# Designing a nanobody against a Cohnella DUF421 protein

The binder, a nanobody, covers a strand surface rich in tyrosines and aliphatic side chains on a DUF421 domain-containing protein from Cohnella. Charged residues and a proline-containing loop border this patch.

Target sequence: MDQTLSAKIRFAPLPYVLIMDGEVRDDNLDKLGRNRFWLRSQLRQRGIRSFKSVYYCSIDRRGKLYIAR

Starting nanobody: DVQLVESGGGLVQPGGSLRLSCAASGRTFSTDAMGWFRQAPGKEREFVVAILPNGKTLDAVSLEGRFTISRDNAKNTVYLQINSLRPEDTAVYYCASSPTRGLPGLHLPEVYDYWGQGTLVTVSS

Backbone model:
Amino acid sequence: MDQTLSAKIRFAPLPYVLIMDGEVRDDNLDKLGRNRFWLRSQLRQRGIRSFKSVYYCSIDRRGKLYIAR
Amino acid sequence: DVQLVESGGGLVQPGGSLRLSCAASGRTFSTDAMGWFRQAPGKEREFVVAILPNGKTLDAVSLEGRFTISRDNAKNTVYLQINSLRPEDTAVYYCASSPTRGLPGLHLPEVYDYWGQGTLVTVSS
Repeated sequence: MDQTLSAKIRFAPLPYVLIMDGEVRDDNLDKLGRNRFWLRSQLRQRGIRSFKSVYYCSIDRRGKLYIAR
Repeated sequence: DVQLVESGGGLVQPGGSLRLSCAASGRTFSTDAMGWFRQAPGKEREFVVAILPNGKTLDAVSLEGRFTISRDNAKNTVYLQINSLRPEDTAVYYCASSPTRGLPGLHLPEVYDYWGQGTLVTVSS
């Protein structure tokens, strides 16, 4: 990764996308050491029972989840 | 250029509801992503909810769906409906605008170019 002081103005890392257009990003879950069972548990706490109903889901570096339906 | 002015804050009782408004001027914001953030004393500014030009909304799972954003492009105004208010919702609420952002990163304050001055919501204990 090439980093200069000037190039670091875009330094805030984007969140890992976990669901896009109803499709789970298993590759990103694996990078986080997580799986679909964990993700389903998190979404169920918001009353979301199907990945297909989620347009977008992401997780930030603090572990906070964000959703768009 | 863009001026964002929040209003509607005040003192409310727990369990109550409140609607905040964010009146925008200086440019059409209908093509912007609009967001609400909040900051309690001594804490970092926290993402609450955002709305994209296409009407999709992004929210934080931890806030349990108690915060609903809407926009009225004819009035150049964005709203935040807060339901089931709790003492921990006490904060200054800020409206913000990002002319360039889609969903990735909208929870980050750094992607918003324009900010209001804030409106205080106090939930009595």

Numbering is sequential along each chain, not by an antibody scheme. Every structure and effect here comes from computer prediction, with nothing measured.

At the start, the binder's CDR2 loop and adjoining framework form backbone hydrogen bonds with the target's Leu65 and Ile67, while CDR3 reaches across to the target's Tyr55, Tyr56 and Pro15. Each round makes one binder edit to the running best, initially the starting design.

## CDR2 along the target's strand

Round 1: what does changing Thr57 to Trp do?

Result: The edit is expected to make little difference and is not kept. Both side chains only graze the target's Ile67, Ala68 and Arg69, so the large ring apparently finds little to cover.

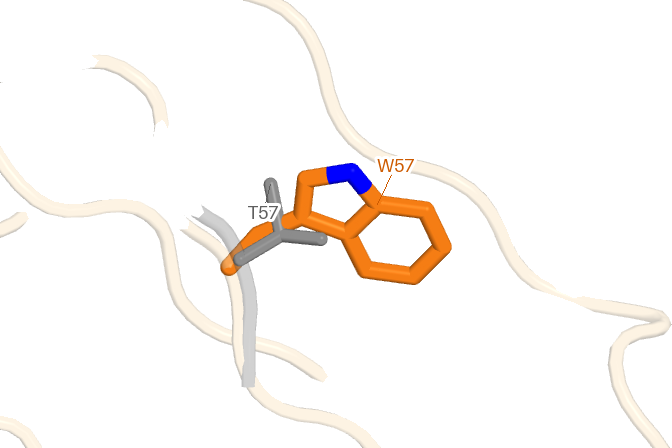
Thr57 to Trp, with the old side chain gray and the new one orange; target residues, blue in these close-ups, are too distant to appear here. Only one of the repeated predictions is pictured each time, with dashes for its possible hydrogen bonds; the text counts only contacts that most of the models share.

Round 2: how does Leu58 to Ile fare?

Result: The variant is expected to be a weaker binder. Leucine rests against the target's Tyr56, Tyr66 and Ile67, whereas isoleucine trades these for Ala68. The two are equally hydrophobic, so the position of the branch probably matters.

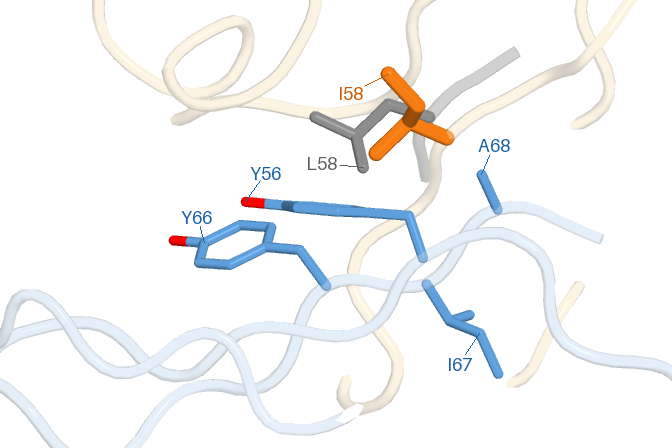
Leu58 to Ile, with the target's Tyr56, Tyr66, Ile67 and Ala68.

Round 3: what follows from Asp59 to Val?

Result: Predicted binding is about unchanged, and aspartate stays. Valine keeps the backbone hydrogen bond to the target's Ile67 but loses the salt bridge to its Arg46. New salt bridges elsewhere, to the target's Arg62 and Arg69, may compensate.

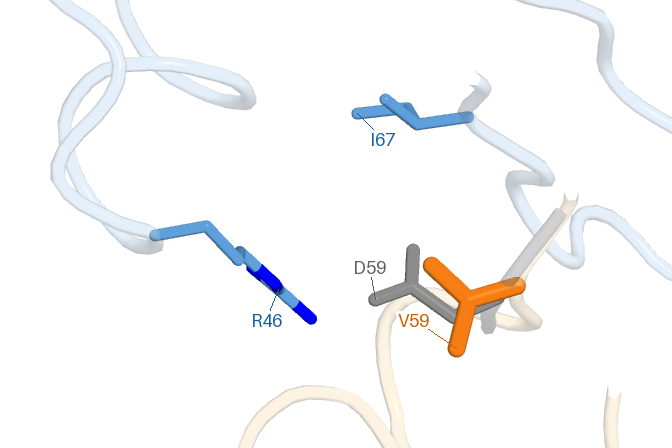
Asp59 to Val, with the target's Arg46 and Ile67.

## CDR3 and the tyrosine patch

Round 4: what happens when Pro104 becomes Phe?

Result: This edit is expected to help, and it enters the running best. Proline only brushes the target's Leu14 and Tyr56, while phenylalanine settles against its Pro15 and Val17, plausibly burying more nonpolar surface. The binder's Lys56 also gains contact with the target's Ala68.

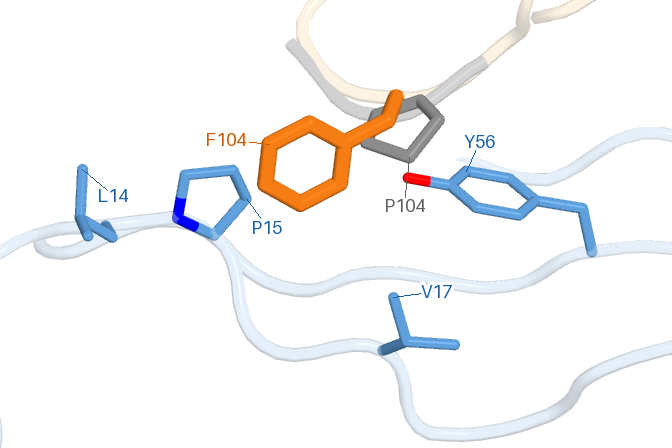
Pro104 to Phe, with the target's Leu14, Pro15, Val17 and Tyr56.

Round 5: what is the effect of Leu103 to His?

Result: A much weaker binder is expected. Histidine touches the same target residues as leucine, Tyr55, Tyr56 and Ala68, but its polar ring may suit them poorly. The binder's Lys56 also loses its contact with the target's Ala68 and its hydrogen bond to the Arg69 backbone.

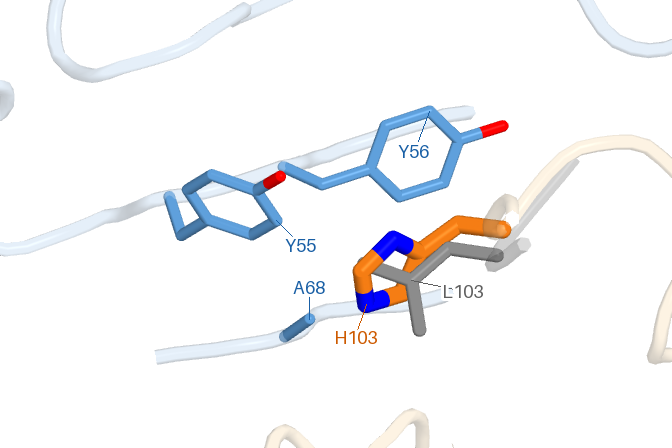
Leu103 to His, with the target's Tyr55, Tyr56 and Ala68.

Round 6: and Leu103 to Arg?

Result: The edit is expected to hurt, though less than histidine. Arginine gives up the target's Ala68 but keeps both tyrosines, reaches Met20, forms a salt bridge with Asp21 and hydrogen-bonds to the Tyr55 backbone. These gains may only partly repay the loss of leucine's fit.

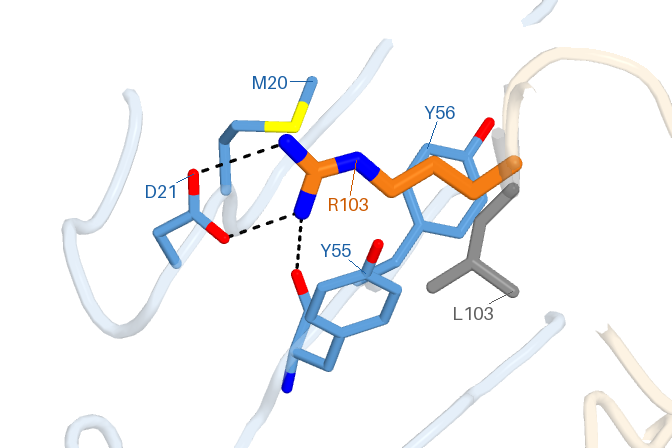
Leu103 to Arg, with the old binder overlaid on the new pose beside the target's Met20, Asp21, Tyr55 and Tyr56.

Round 7: how does His107 to Tyr compare?

Result: The design is expected to be a weaker binder. Tyrosine retains histidine's contacts with the target's Pro15 and Tyr66 and adds Asp60. The contacts alone do not explain the decline.

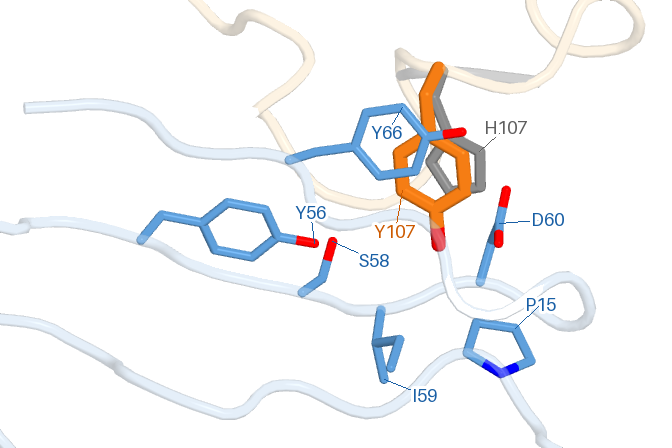
His107 to Tyr, with target residues including Pro15, Asp60 and Tyr66.

Round 8: what comes of Leu103 to Asp?

Result: This is expected to hurt badly. Aspartate keeps only a glancing touch on the target's Tyr55, and the binder shifts, with its Phe104 leaving the target's Pro15 and Val17 for Met20. A short, charged side chain is probably costly to bury here.

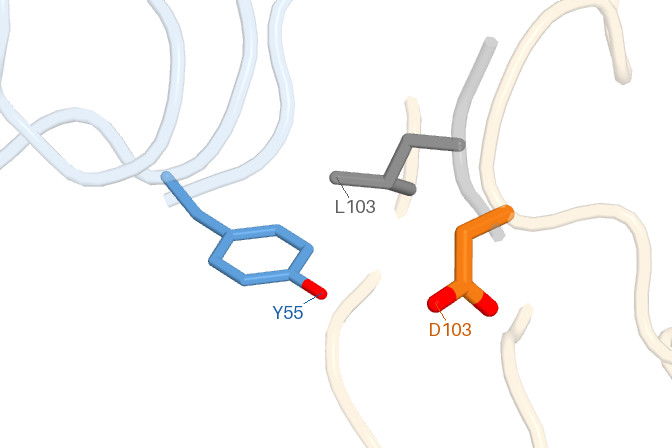
Leu103 to Asp, with the old binder overlaid on the new pose near the target's Tyr55.

## Where CDR2 and CDR3 meet

Round 9: what does Leu58 to Phe bring?

Result: A weaker binder is expected. The ring keeps leucine's contacts with the target's Tyr56, Tyr66 and Ile67, but the binder's Phe104 loses the target's Val17. As with isoleucine, being hydrophobic seems insufficient without the matching shape.

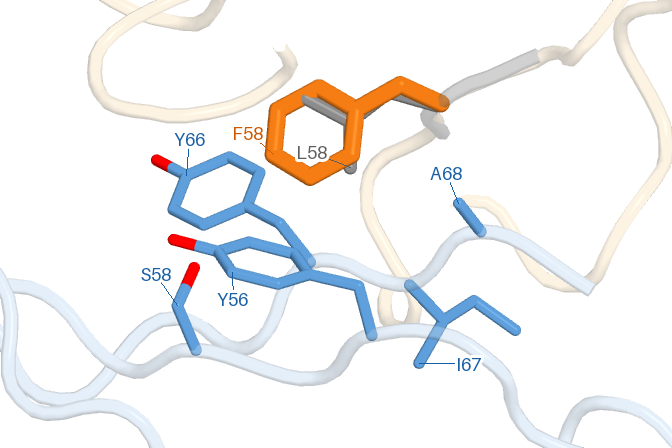
Leu58 to Phe, with the old binder overlaid on the new pose near target residues including Tyr56, Tyr66 and Ile67.

Round 10: how does Leu103 to Glu turn out?

Result: The variant is expected to be a far weaker binder. It cannot be placed reliably on the target, so its contacts are unknown. As with aspartate, a negative charge probably suits leucine's site poorly.

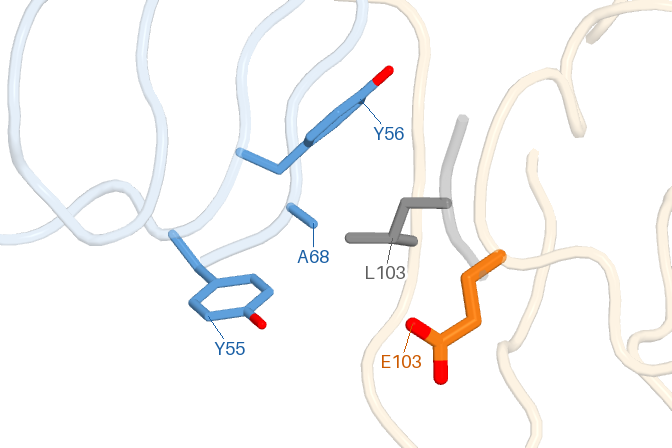
Leu103 to Glu, overlaid on the earlier design's pose with the target's Tyr55, Tyr56 and Ala68.

Round 11: what about Leu103 to Gln?

Result: This edit is expected to hurt severely, and again no trustworthy arrangement emerges. Glutamine is polar but neutral, which suggests that charge is not the only problem at this position.

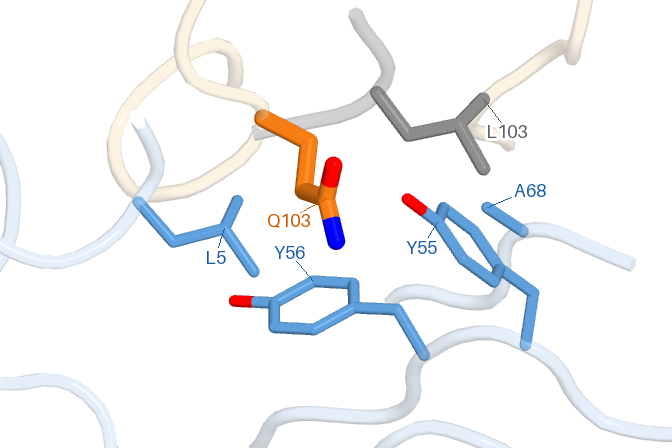
Leu103 to Gln, with the target's Leu5, Tyr55, Tyr56 and Ala68.

Round 12: what happens with Leu58 to Pro?

Result: The design is expected to be a much weaker binder, and its placement is uncertain. Proline lacks leucine's reach and constrains the backbone, possibly disturbing the adjacent hydrogen bond between the binder's Asp59 and the target's Ile67.

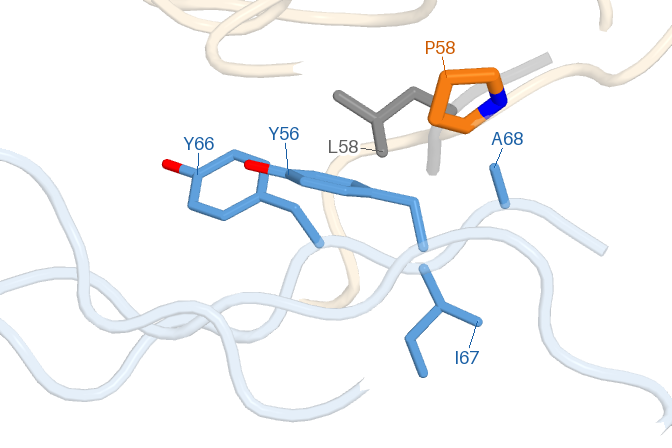
Leu58 to Pro, with the target's Tyr56, Tyr66, Ile67 and Ala68.

Round 13: where does Leu103 to Trp lead?

Result: It is expected to hurt greatly. Tryptophan keeps the target's Tyr56 and Ala68 but loses Tyr55, and the binder's Lys56 lets go of the target's Ala68 and Arg69. The site appears to need leucine's size and shape as well as its nonpolar character. The running best remains the round 4 design.

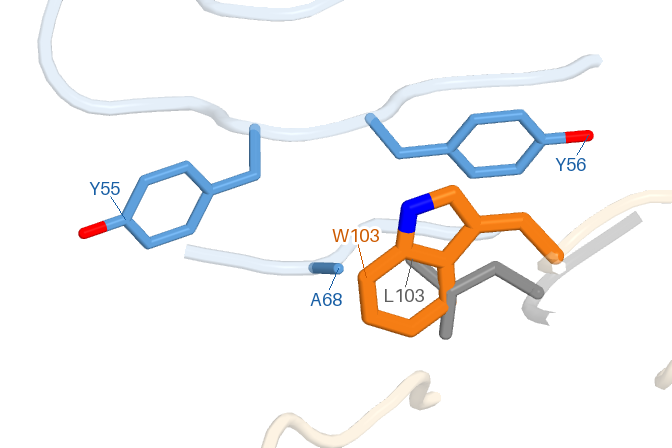
Leu103 to Trp, with the target's Tyr55, Tyr56 and Ala68.

## The rim of the interface

Round 14: what changes with Asp59 to Glu?

Result: The variant is expected to be a stronger binder and becomes the running best. Glutamate preserves the salt bridge to the target's Arg46 and the backbone bond to Ile67, and now also leans against Ile67. Since valine was tolerated without the salt bridge, the benefit may lie in the longer side chain's fit more than in charge alone.

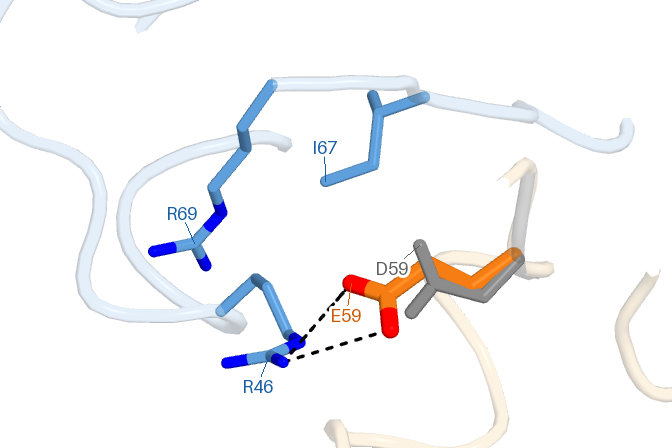
Asp59 to Glu, with the old binder overlaid on the new pose beside the target's Arg46, Ile67 and Arg69.

Round 15: what does Lys56 to Glu do?

Result: The edit is expected to hurt, so lysine stays. Lysine lies along the target's Tyr55 and Ala68 and hydrogen-bonds to its Arg69 backbone, while glutamate only skims Tyr55. The shorter acid cannot donate that bond, which probably contributes.

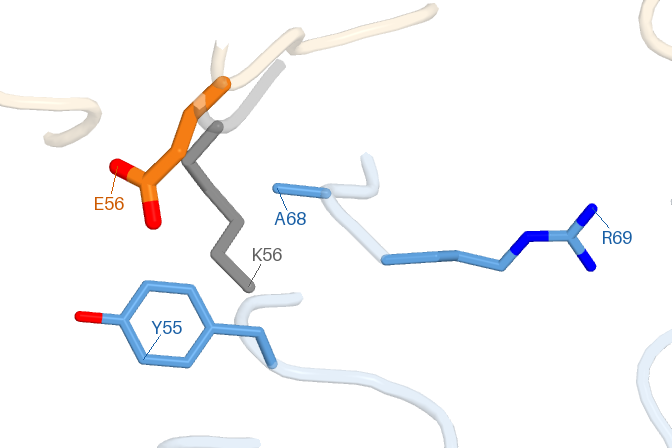
Lys56 to Glu, with the target's Tyr55, Ala68 and Arg69.

Round 16: how does Asp32 to Tyr, in CDR1, fare?

Result: This edit is expected to help and joins the running best. Neither side chain touches the target consistently, but the binder's Phe104 now meets the target's Ile9, Val111 meets Leu5, and Asp113 forms a salt bridge with Lys8. The effect seems indirect, perhaps through how CDR3 is held.

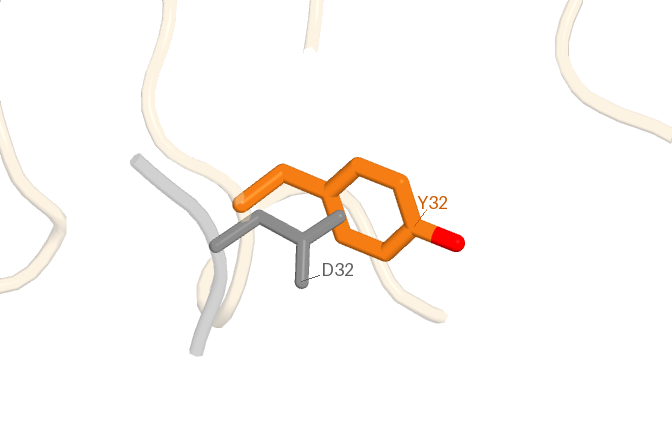
Asp32 to Tyr, with no target residue near enough to be drawn.

## What the target wants

The best design carries Pro104 to Phe, Asp59 to Glu and Asp32 to Tyr. It has a confidently modelled interface and is expected to be a much stronger binder than the starting nanobody.

Final sequence: DVQLVESGGGLVQPGGSLRLSCAASGRTFSTYAMGWFRQAPGKEREFVVAILPNGKTLEAVSLEGRFTISRDNAKNTVYLQINSLRPEDTAVYYCASSPTRGLFGLHLPEVYDYWGQGTLVTVSS

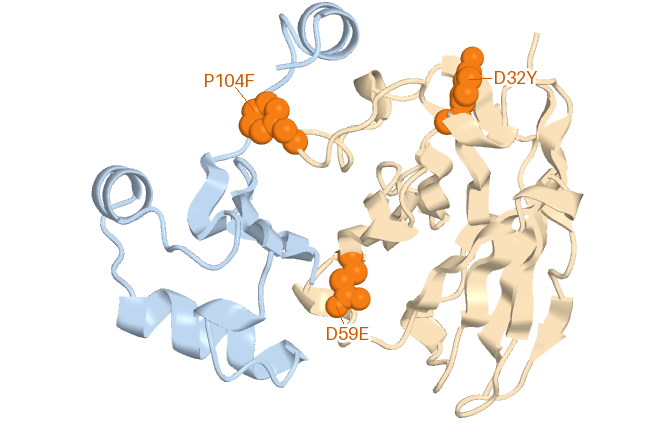
The final complex, with the target pale blue, the binder pale orange and the changed side chains as orange spheres.

The predictions favor leucine at binder positions 58 and 103, flanking the target's Tyr56, and phenylalanine at 104, covering the target's Pro15, Val17 and nearby helical Leu5 and Ile9. The binder's Glu59 and Val61 pair with the target's backbone at Ile67 and Leu65, and glutamate adds both nonpolar contact and a salt bridge to the target's Arg46. Elsewhere on the binder, they favor lysine at 56, histidine at 107 and, indirectly, tyrosine at 32.

The predictions argue against polar, charged or bulky replacements at binder position 103, differently shaped side chains at 58, especially proline, and an acid at 56. Around the target's tyrosines, they favor a close nonpolar fit over simply touching more residues.